# Fitting a helical minibinder to a Bdellovibrio YtkA-like domain

The binder covered a surface built around a proline-, methionine- and glycine-rich stretch of the target, a YtkA-like domain-containing protein from an unclassified Bdellovibrio. Acidic side chains and a histidine dotted this patch, and polar strand residues bordered it. The binder was a 69-residue chain with two helices joined by a loop.

Target sequence: MRYVLVLLMALSFETAFAKKKGKAPEGCDMYFSQQKFCGVVTWTKKPVVVAAPTAKDAAEFDLKLWDLNQGRQLNKPAVLKADQQLVVSLYMPDMGHGSEPVVLKKDDKVPGLYHVTQVLFSMEGAWEIRGRIQQGTKTIDSAAMPFMFK

Starting binder: QVTLTPKLRREMRKKARRIGREYDRKFAELEAAGEATPAAQRALQLEDAQELRRLMAEFYRKARRQQQQ

Co-folded model of the target and the binder:
Amino acid sequence: MRYVLVLLMALSFETAFAKKKGKAPEGCDMYFSQQKFCGVVTWTKKPVVVAAPTAKDAAEFDLKLWDLNQGRQLNKPAVLKADQQLVVSLYMPDMGHGSEPVVLKKDDKVPGLYHVTQVLFSMEGAWEIRGRIQQGTKTIDSAAMPFMFK
Amino acid sequence: QVTLTPKLRREMRKKARRIGREYDRKFAELEAAGEATPAAQRALQLEDAQELRRLMAEFYRKARRQQQQ
Repeated sequence: MRYVLVLLMALSFETAFAKKKGKAPEGCDMYFSQQKFCGVVTWTKKPVVVAAPTAKDAAEFDLKLWDLNQGRQLNKPAVLKADQQLVVSLYMPDMGHGSEPVVLKKDDKVPGLYHVTQVLFSMEGAWEIRGRIQQGTKTIDSAAMPFMFK
Repeated sequence: QVTLTPKLRREMRKKARRIGREYDRKFAELEAAGEATPAAQRALQLEDAQELRRLMAEFYRKARRQQQQ
């Protein structure tokens, strides 16, 4: 009985993204189910496989967040509160490991738009592009998009 | 470029998963202490990524040596 509790605690850190991720609404690449934000991913520089990747080889994408609290149309930009922030990361479930941090920049003019750069996949295989919304230092929502890097 | 054999890939995966579990423990400690700021998370991710790169380099060197025999 006690060893089962320890196993469940250990699993909760790695599986929290998988277990809390409900089925995304149509057209959402990433769904933040607590905030009801729909993330749409658009590659602006496609991933390429290179032996020793540098910043020149890094992929880039735009992430547009839409607020679905007022309806399911993708027409109201999601705006984080002043004490909230978005964190984006890469994770490889097969290896149980991530990659180097990406660079996230909120667009200066377009609400809900983020530019994600230095997206470096360290090896071929199945990845997740992960997002977390934090309030202070606490994660209050999360989402993931599966991605096959070949 | 040298590729990893299935055996070497499995061995590397096992060690990579241990590195990932240690990252998860350290992150959980930061959160429990209220210290999981974006800067602290980025620093931990960089350390973790460096450890993974060293592991990969070790295994690719091993694969290269096996090919040269």

Nothing was measured at the bench, and every structure and outcome here is a computed prediction. Each round mutated the parent sequence, meaning the best design up to that point.

## Round 1

With p.Gln1Met and p.Asp48Trp, computed binding was essentially unchanged, and the starting sequence remained the parent. On the binder's second helix, Trp48 traded a hydrogen bond to target His97 for contact with that residue, Phe13, Glu14 and Tyr91. Met1 let go of target Ala51 and the pose shifted, so the broader contact brought no net gain.

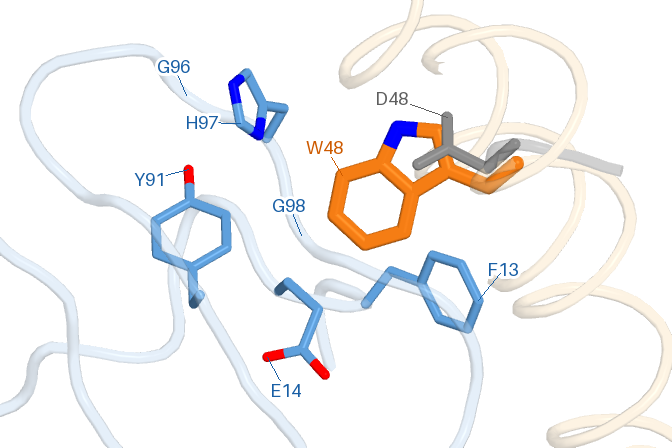
Binder p.Asp48Trp near target Phe13, Glu14, Tyr91 and His97, with the old side chain gray, the new one orange and target residues blue. Only one of the repeated predictions is pictured each time, with dashes for its possible hydrogen bonds; some don't hold up in repeat predictions, and the text doesn't count them.

## Round 2

The combination of p.Arg13Asn, p.Ala28Ser and p.Gln45Ile was predicted to bind far worse and was dropped. No reliable pose emerged. In the parent, first-helix Arg13 had formed a salt bridge with target Asp94, while Ala28 and Gln45 had touched target Phe13 and Pro101, respectively. Losing the charge pair was a plausible cause, though not an isolated one.

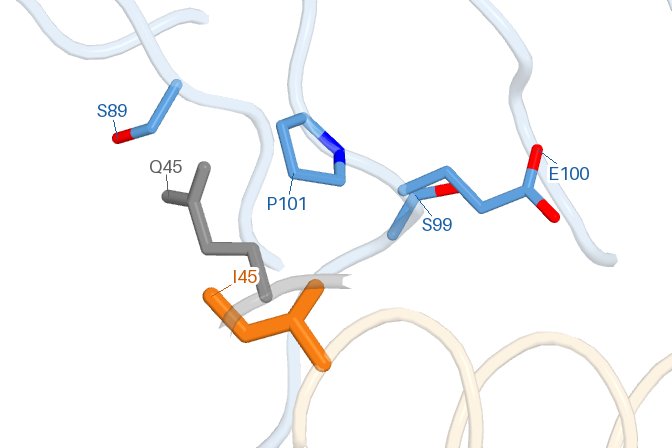
Binder p.Gln45Ile beside target Ser89, Ser99, Glu100 and Pro101.

## Round 3

Together, p.Leu52Trp and p.Met56Arg were predicted to stabilize the complex, giving a new parent sequence. Leu52 had rested against target His97. The larger indole kept that contact, reached Met123, and hydrogen-bonded to Ser122 and the Gly98 backbone. One turn along the second helix, Arg56 lay against target Ser122 much as methionine had.

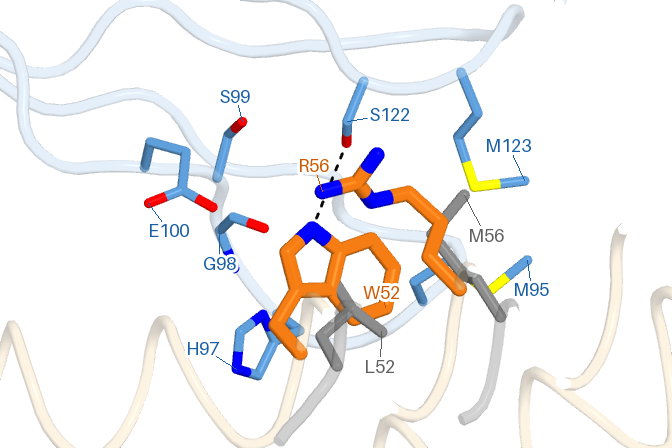
Binder p.Leu52Trp and p.Met56Arg with target His97, Gly98, Ser122 and Met123.

## Round 4

On its own, p.Ala16Ser left computed binding about level and was not kept. This first-helix position already touched target Met95, and the hydroxyl added a hydrogen bond to its backbone. That bond may only have repaid the cost of taking the hydroxyl out of water.

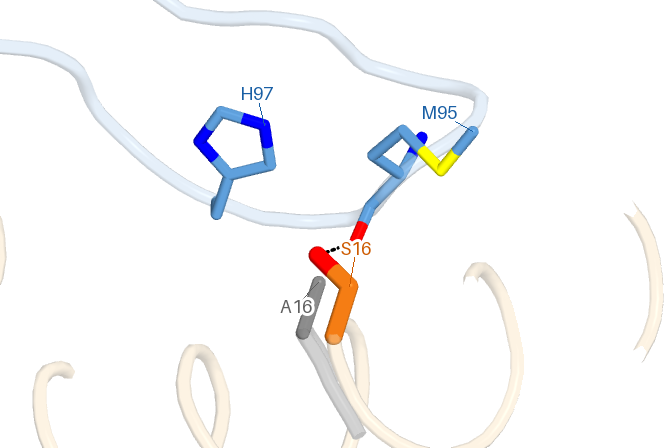
Binder p.Ala16Ser beside target Met95 and His97.

## Round 5

Computed binding fell sharply with p.Arg13Tyr and p.Ala49His, and the parent stood. The complex could not be modelled with confidence. Tyrosine could not reproduce Arg13's salt bridge to target Asp94, and histidine added bulk where Ala49 had met target Glu100. Either could have been responsible.

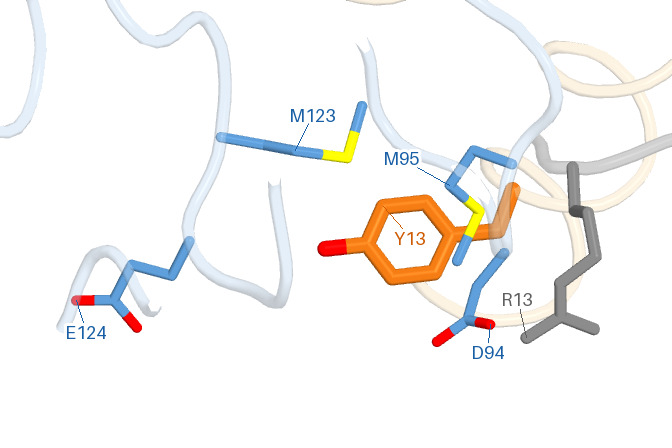
Binder p.Arg13Tyr with target Asp94, Met95, Met123 and Glu124.

## Round 6

A variant carrying p.Arg9Tyr, p.Ala16Ser and p.Gln45Glu was predicted to bind about as well as the parent, which was retained. On the first helix, Tyr9 replaced a salt bridge to target Asp94 with a hydrogen bond, stayed against Met95 and lost a bond to the Glu124 backbone. Ser16 again bonded to the target's Met95 backbone, and Glu45, like glutamine, only grazed Pro101.

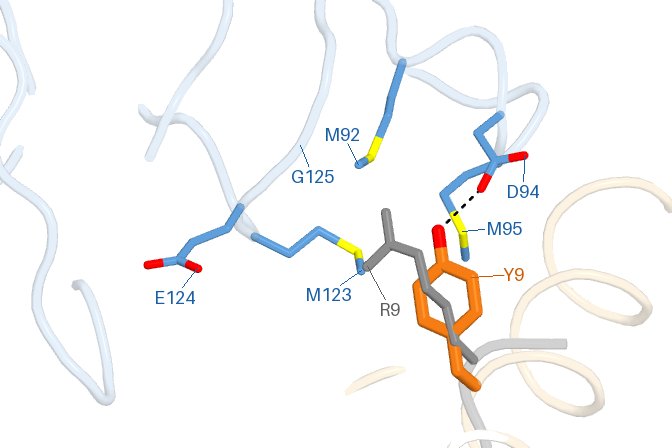
Binder p.Arg9Tyr near target Asp94, Met95 and Glu124.

## Round 7

Computed binding went up with p.Ala16Ser, p.Pro38Leu and p.Gln45Glu, and all three entered the parent sequence. Early in the second helix, Leu38 settled against target Gln85, which proline had only brushed. Glu45 closed onto target Pro101 and Ser16 made its backbone bond, while binder Phe27 and Glu31 picked up target Arg132 and Thr139. The preceding rounds pointed toward leucine's longer reach, but it was never tested alone.

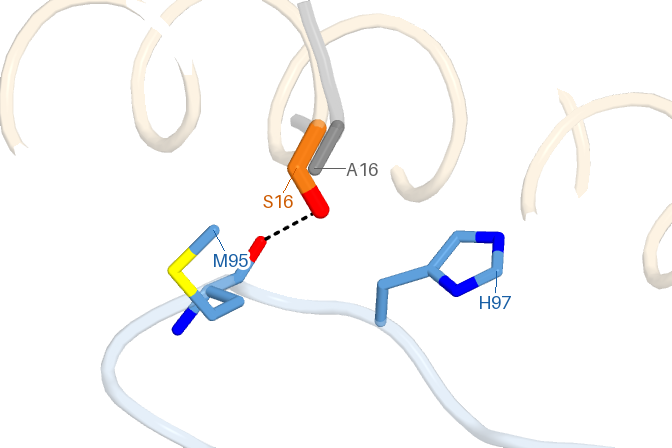
Binder p.Ala16Ser with target Met95 and His97.

## Round 8

The single mutation p.Asp48Tyr was predicted to bind better and was carried forward. Aspartate had hydrogen-bonded to target His97, whereas tyrosine made no lasting target contact. Elsewhere, binder Arg56 gained a hydrogen bond to target Ser122 as Trp52 lost its own, and the backbone of binder Gly34 bonded to target Thr137. The benefit seemed indirect, and the contacts did not really explain it.

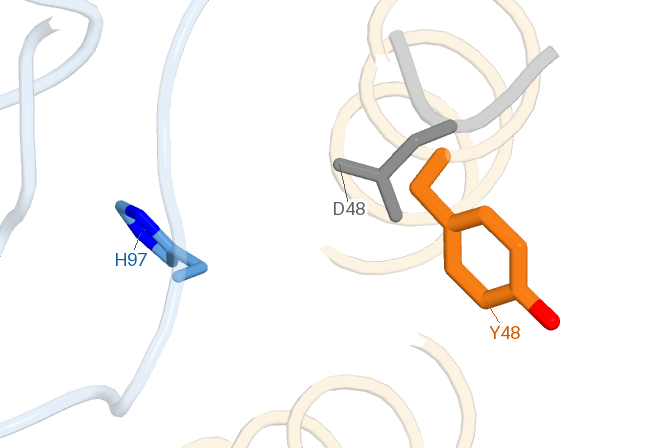
Binder p.Asp48Tyr and target His97.

## Round 9

Pairing p.Ala36Leu with p.Trp52Leu was predicted to destabilize the complex severely, so both were discarded. In the binder's connecting loop, Leu36 skimmed target Gln134 and Thr137 just as alanine had. Leu52 retained target His97 but lost Gly98, suggesting that it covered this surface less well than the indole.

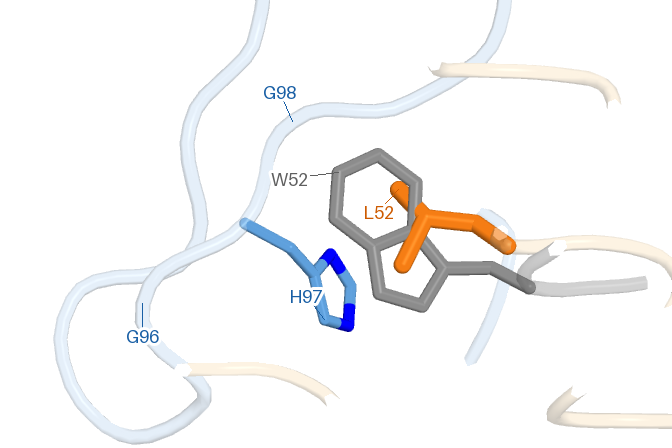
Binder p.Trp52Leu against target Gly96, His97 and Gly98.

## Round 10

With p.Arg9Tyr and p.Glu51Arg, computed binding rose, and this variant became the parent. Tyr9 again exchanged the salt bridge with target Asp94 for a hydrogen bond while lying against Met95. Position 51, on the second helix, had no steady target partner before or after. Its charge reversal might have suited the nearby acidic surface, but the two effects could not be separated.

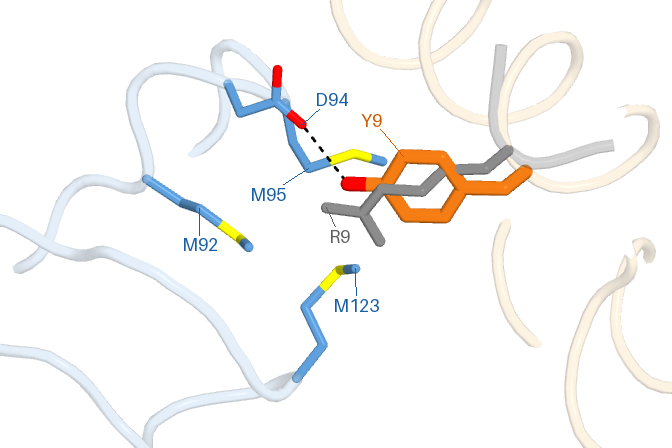
Binder p.Arg9Tyr among target Met92, Asp94, Met95 and Met123.

## Round 11

The mutations p.Gln1Ile and p.Arg13Tyr were predicted to bind much worse and were rejected. Ile1 lost target Ala51. Tyr13 still touched target Asp94 and Met95, but without arginine's salt bridge or backbone hydrogen bond. Binder Tyr9 and Arg17 also lost hydrogen bonds to these residues, suggesting that Arg13 had organized the local polar network.

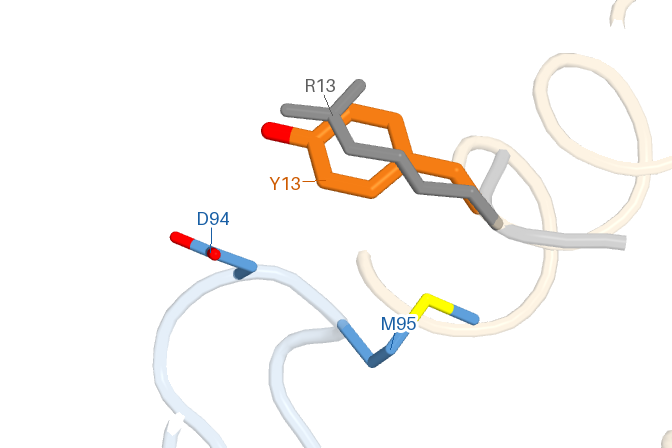
Binder p.Arg13Tyr beside target Asp94 and Met95.

## Round 12

Computed binding dropped steeply with p.Arg13Ile, p.Ser16His and p.Gly20Leu, and none was kept. There was no trustworthy pose to inspect. Isoleucine removed the charge facing target Asp94, while histidine and leucine probably crowded first-helix positions where small residues had approached target Met95 and Gly96.

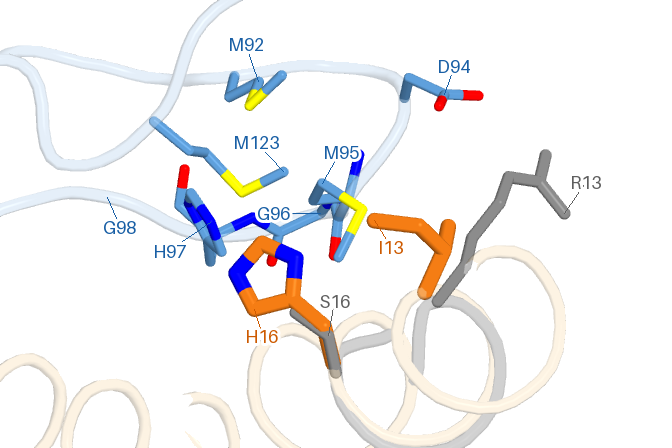
Binder p.Ser16His and p.Arg13Ile, overlaid on the parent's pose, with target Asp94, Met95, Gly96 and His97.

## Round 13

Tested alone, p.Trp52Leu was predicted to bind worse, so tryptophan stayed. Both side chains contacted target His97, but a broad aromatic ring presumably fitted the imidazole better than a branched aliphatic chain. The loss was smaller than in round 9, hinting that Leu36 had also been costly there, although the parents differed.

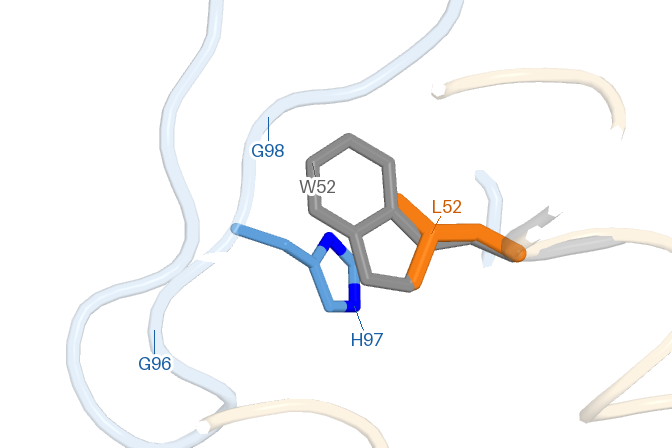
Binder p.Trp52Leu near target Gly96, His97 and Gly98.

## Round 14

Introducing p.Phe27Ile and p.Glu31Met was predicted to destabilize the complex, leaving the parent in place. Late in the first helix, Ile27 gave up the ring's contact with target Arg132, and Met31 lost glutamate's hydrogen bond to target Thr139. The bond from binder Gly34 to target Thr137 also disappeared. Aliphatic side chains apparently suited this polar edge poorly.

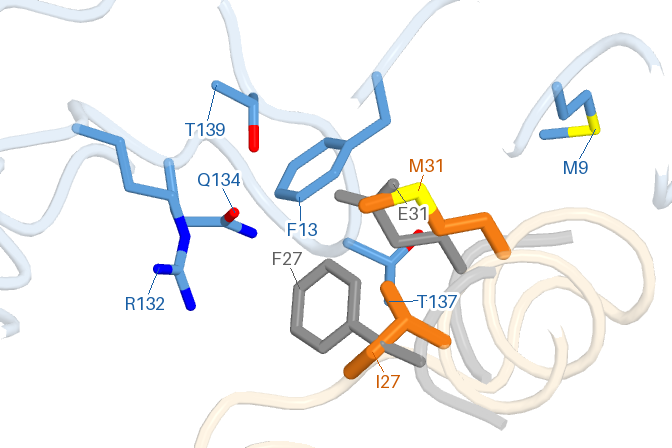
Binder p.Glu31Met and p.Phe27Ile with target Arg132, Gln134, Thr137 and Thr139.

## Round 15

Computed binding went down with p.Glu31Asp, which was not adopted. Aspartate kept the charge but lost the hydrogen bond to target Thr139 and merely brushed Thr137. Binder Phe27 and Gly34 lost their contacts too. With the methionine variant, this suggested that the position needed both glutamate's length and its hydrogen-bonding tip.

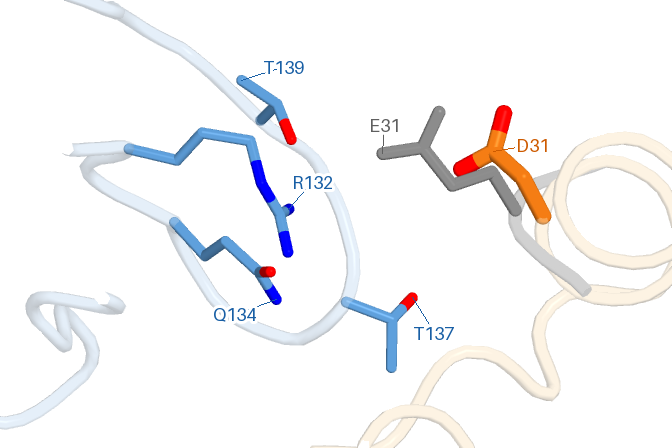
Binder p.Glu31Asp near target Arg132, Thr137 and Thr139.

## Round 16

The conservative p.Arg56Lys made no appreciable difference to computed binding, and arginine was retained. Lysine lost the hydrogen bond to target Ser122 and only lightly touched that residue, His97 and Met123. The bond was probably worth little, or was offset by binder Trp52 regaining target Gly98.

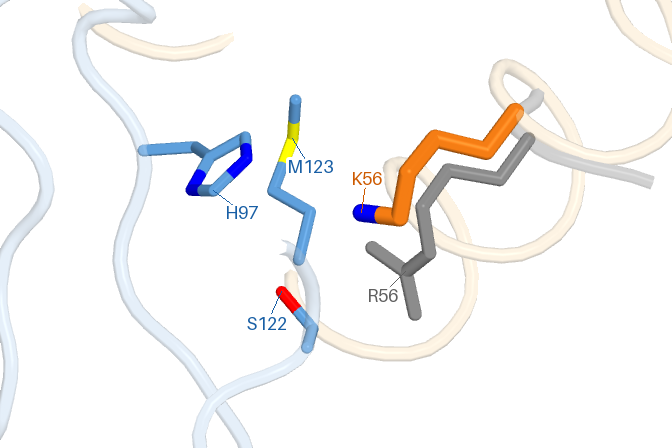
Binder p.Arg56Lys with target His97, Ser122 and Met123.

## Round 17

A design with p.Gln41Met and p.Glu45Arg was predicted to bind worse and was set aside. On the second helix, Met41 still touched target Gln134 but lacked glutamine's hydrogen bonds to it and to Arg132. Arg45 kept target Pro101, added Gly98, and bonded to the backbones of Leu90 and Ser99. Those gains may not have covered the loss of the amide.

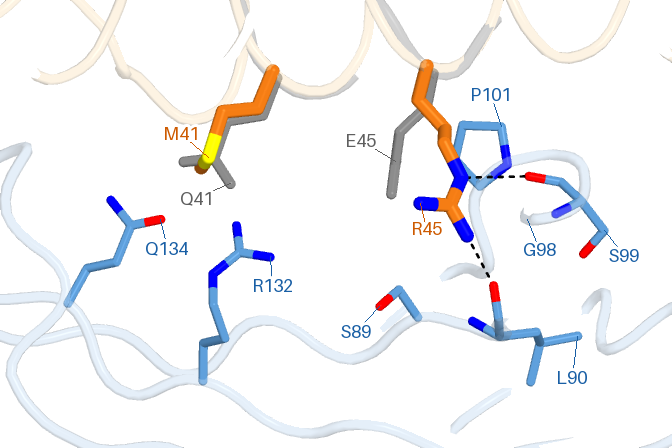
Binder p.Glu45Arg and p.Gln41Met with target Leu90, Ser99, Pro101, Arg132 and Gln134.

## Round 18

Combining p.Arg42Leu and p.Glu45Tyr sent computed binding far down, and the parent was kept. Leu42 lay against target Pro101 as arginine had. Tyr45 spread from that proline to Gly98 and Ser99, bonding to the latter's backbone, while binder Ala49 lost target Glu100. Bulk at position 45 may have disturbed the helix's seating, but the contacts alone did not account for so large a drop.

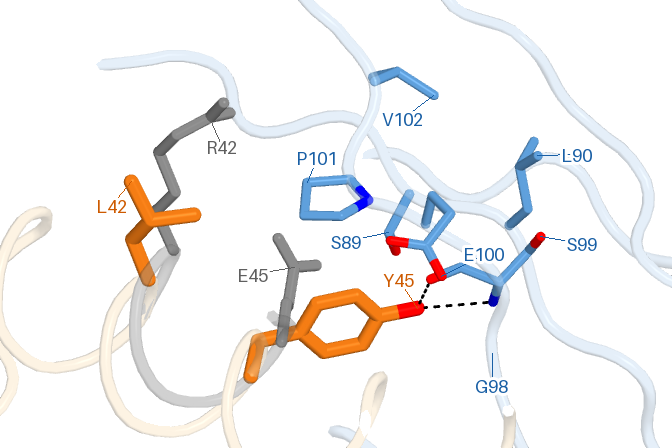
Binder p.Glu45Tyr and p.Arg42Leu along target Gly98, Ser99, Glu100 and Pro101.

## The best design

The round 10 sequence finished best. It had a confidently modelled interface and was predicted to bind far better than the starting design. It carried p.Arg9Tyr, p.Ala16Ser, p.Pro38Leu, p.Gln45Glu, p.Asp48Tyr, p.Glu51Arg, p.Leu52Trp and p.Met56Arg.

Final binder: QVTLTPKLYREMRKKSRRIGREYDRKFAELEAAGEATLAAQRALELEYAQRWRRLRAEFYRKARRQQQQ

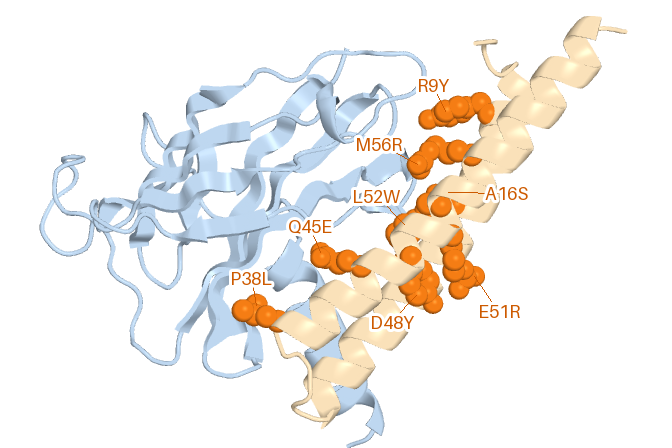
The final complex, with the target pale blue, the binder pale orange and side chains that differ from the start as orange spheres.

## What this target wants

Around target Asp94 and Met95, the predictions favored binder Arg13 for its charge and hydrogen bonding, supported by Tyr9, a small residue at 16 and the backbone bonds of Arg17. Every variant lacking Arg13 fared far worse, although each carried other mutations. Against target His97 they favored an aromatic Trp52. Tyrosine outdid aspartate at 48 without a steady contact, and arginine or lysine served at 56.

At the target's strand edge, the predictions favored Phe27 against Arg132, a full-length Glu31 reaching Thr139, the Gln41 amide between Arg132 and Gln134, and probably Leu38 against Gln85. They argued against replacing Arg13, shrinking Trp52, shortening Glu31 or making that polar edge aliphatic. Larger residues at 45 also appeared only in poorer designs, despite touching more of the target.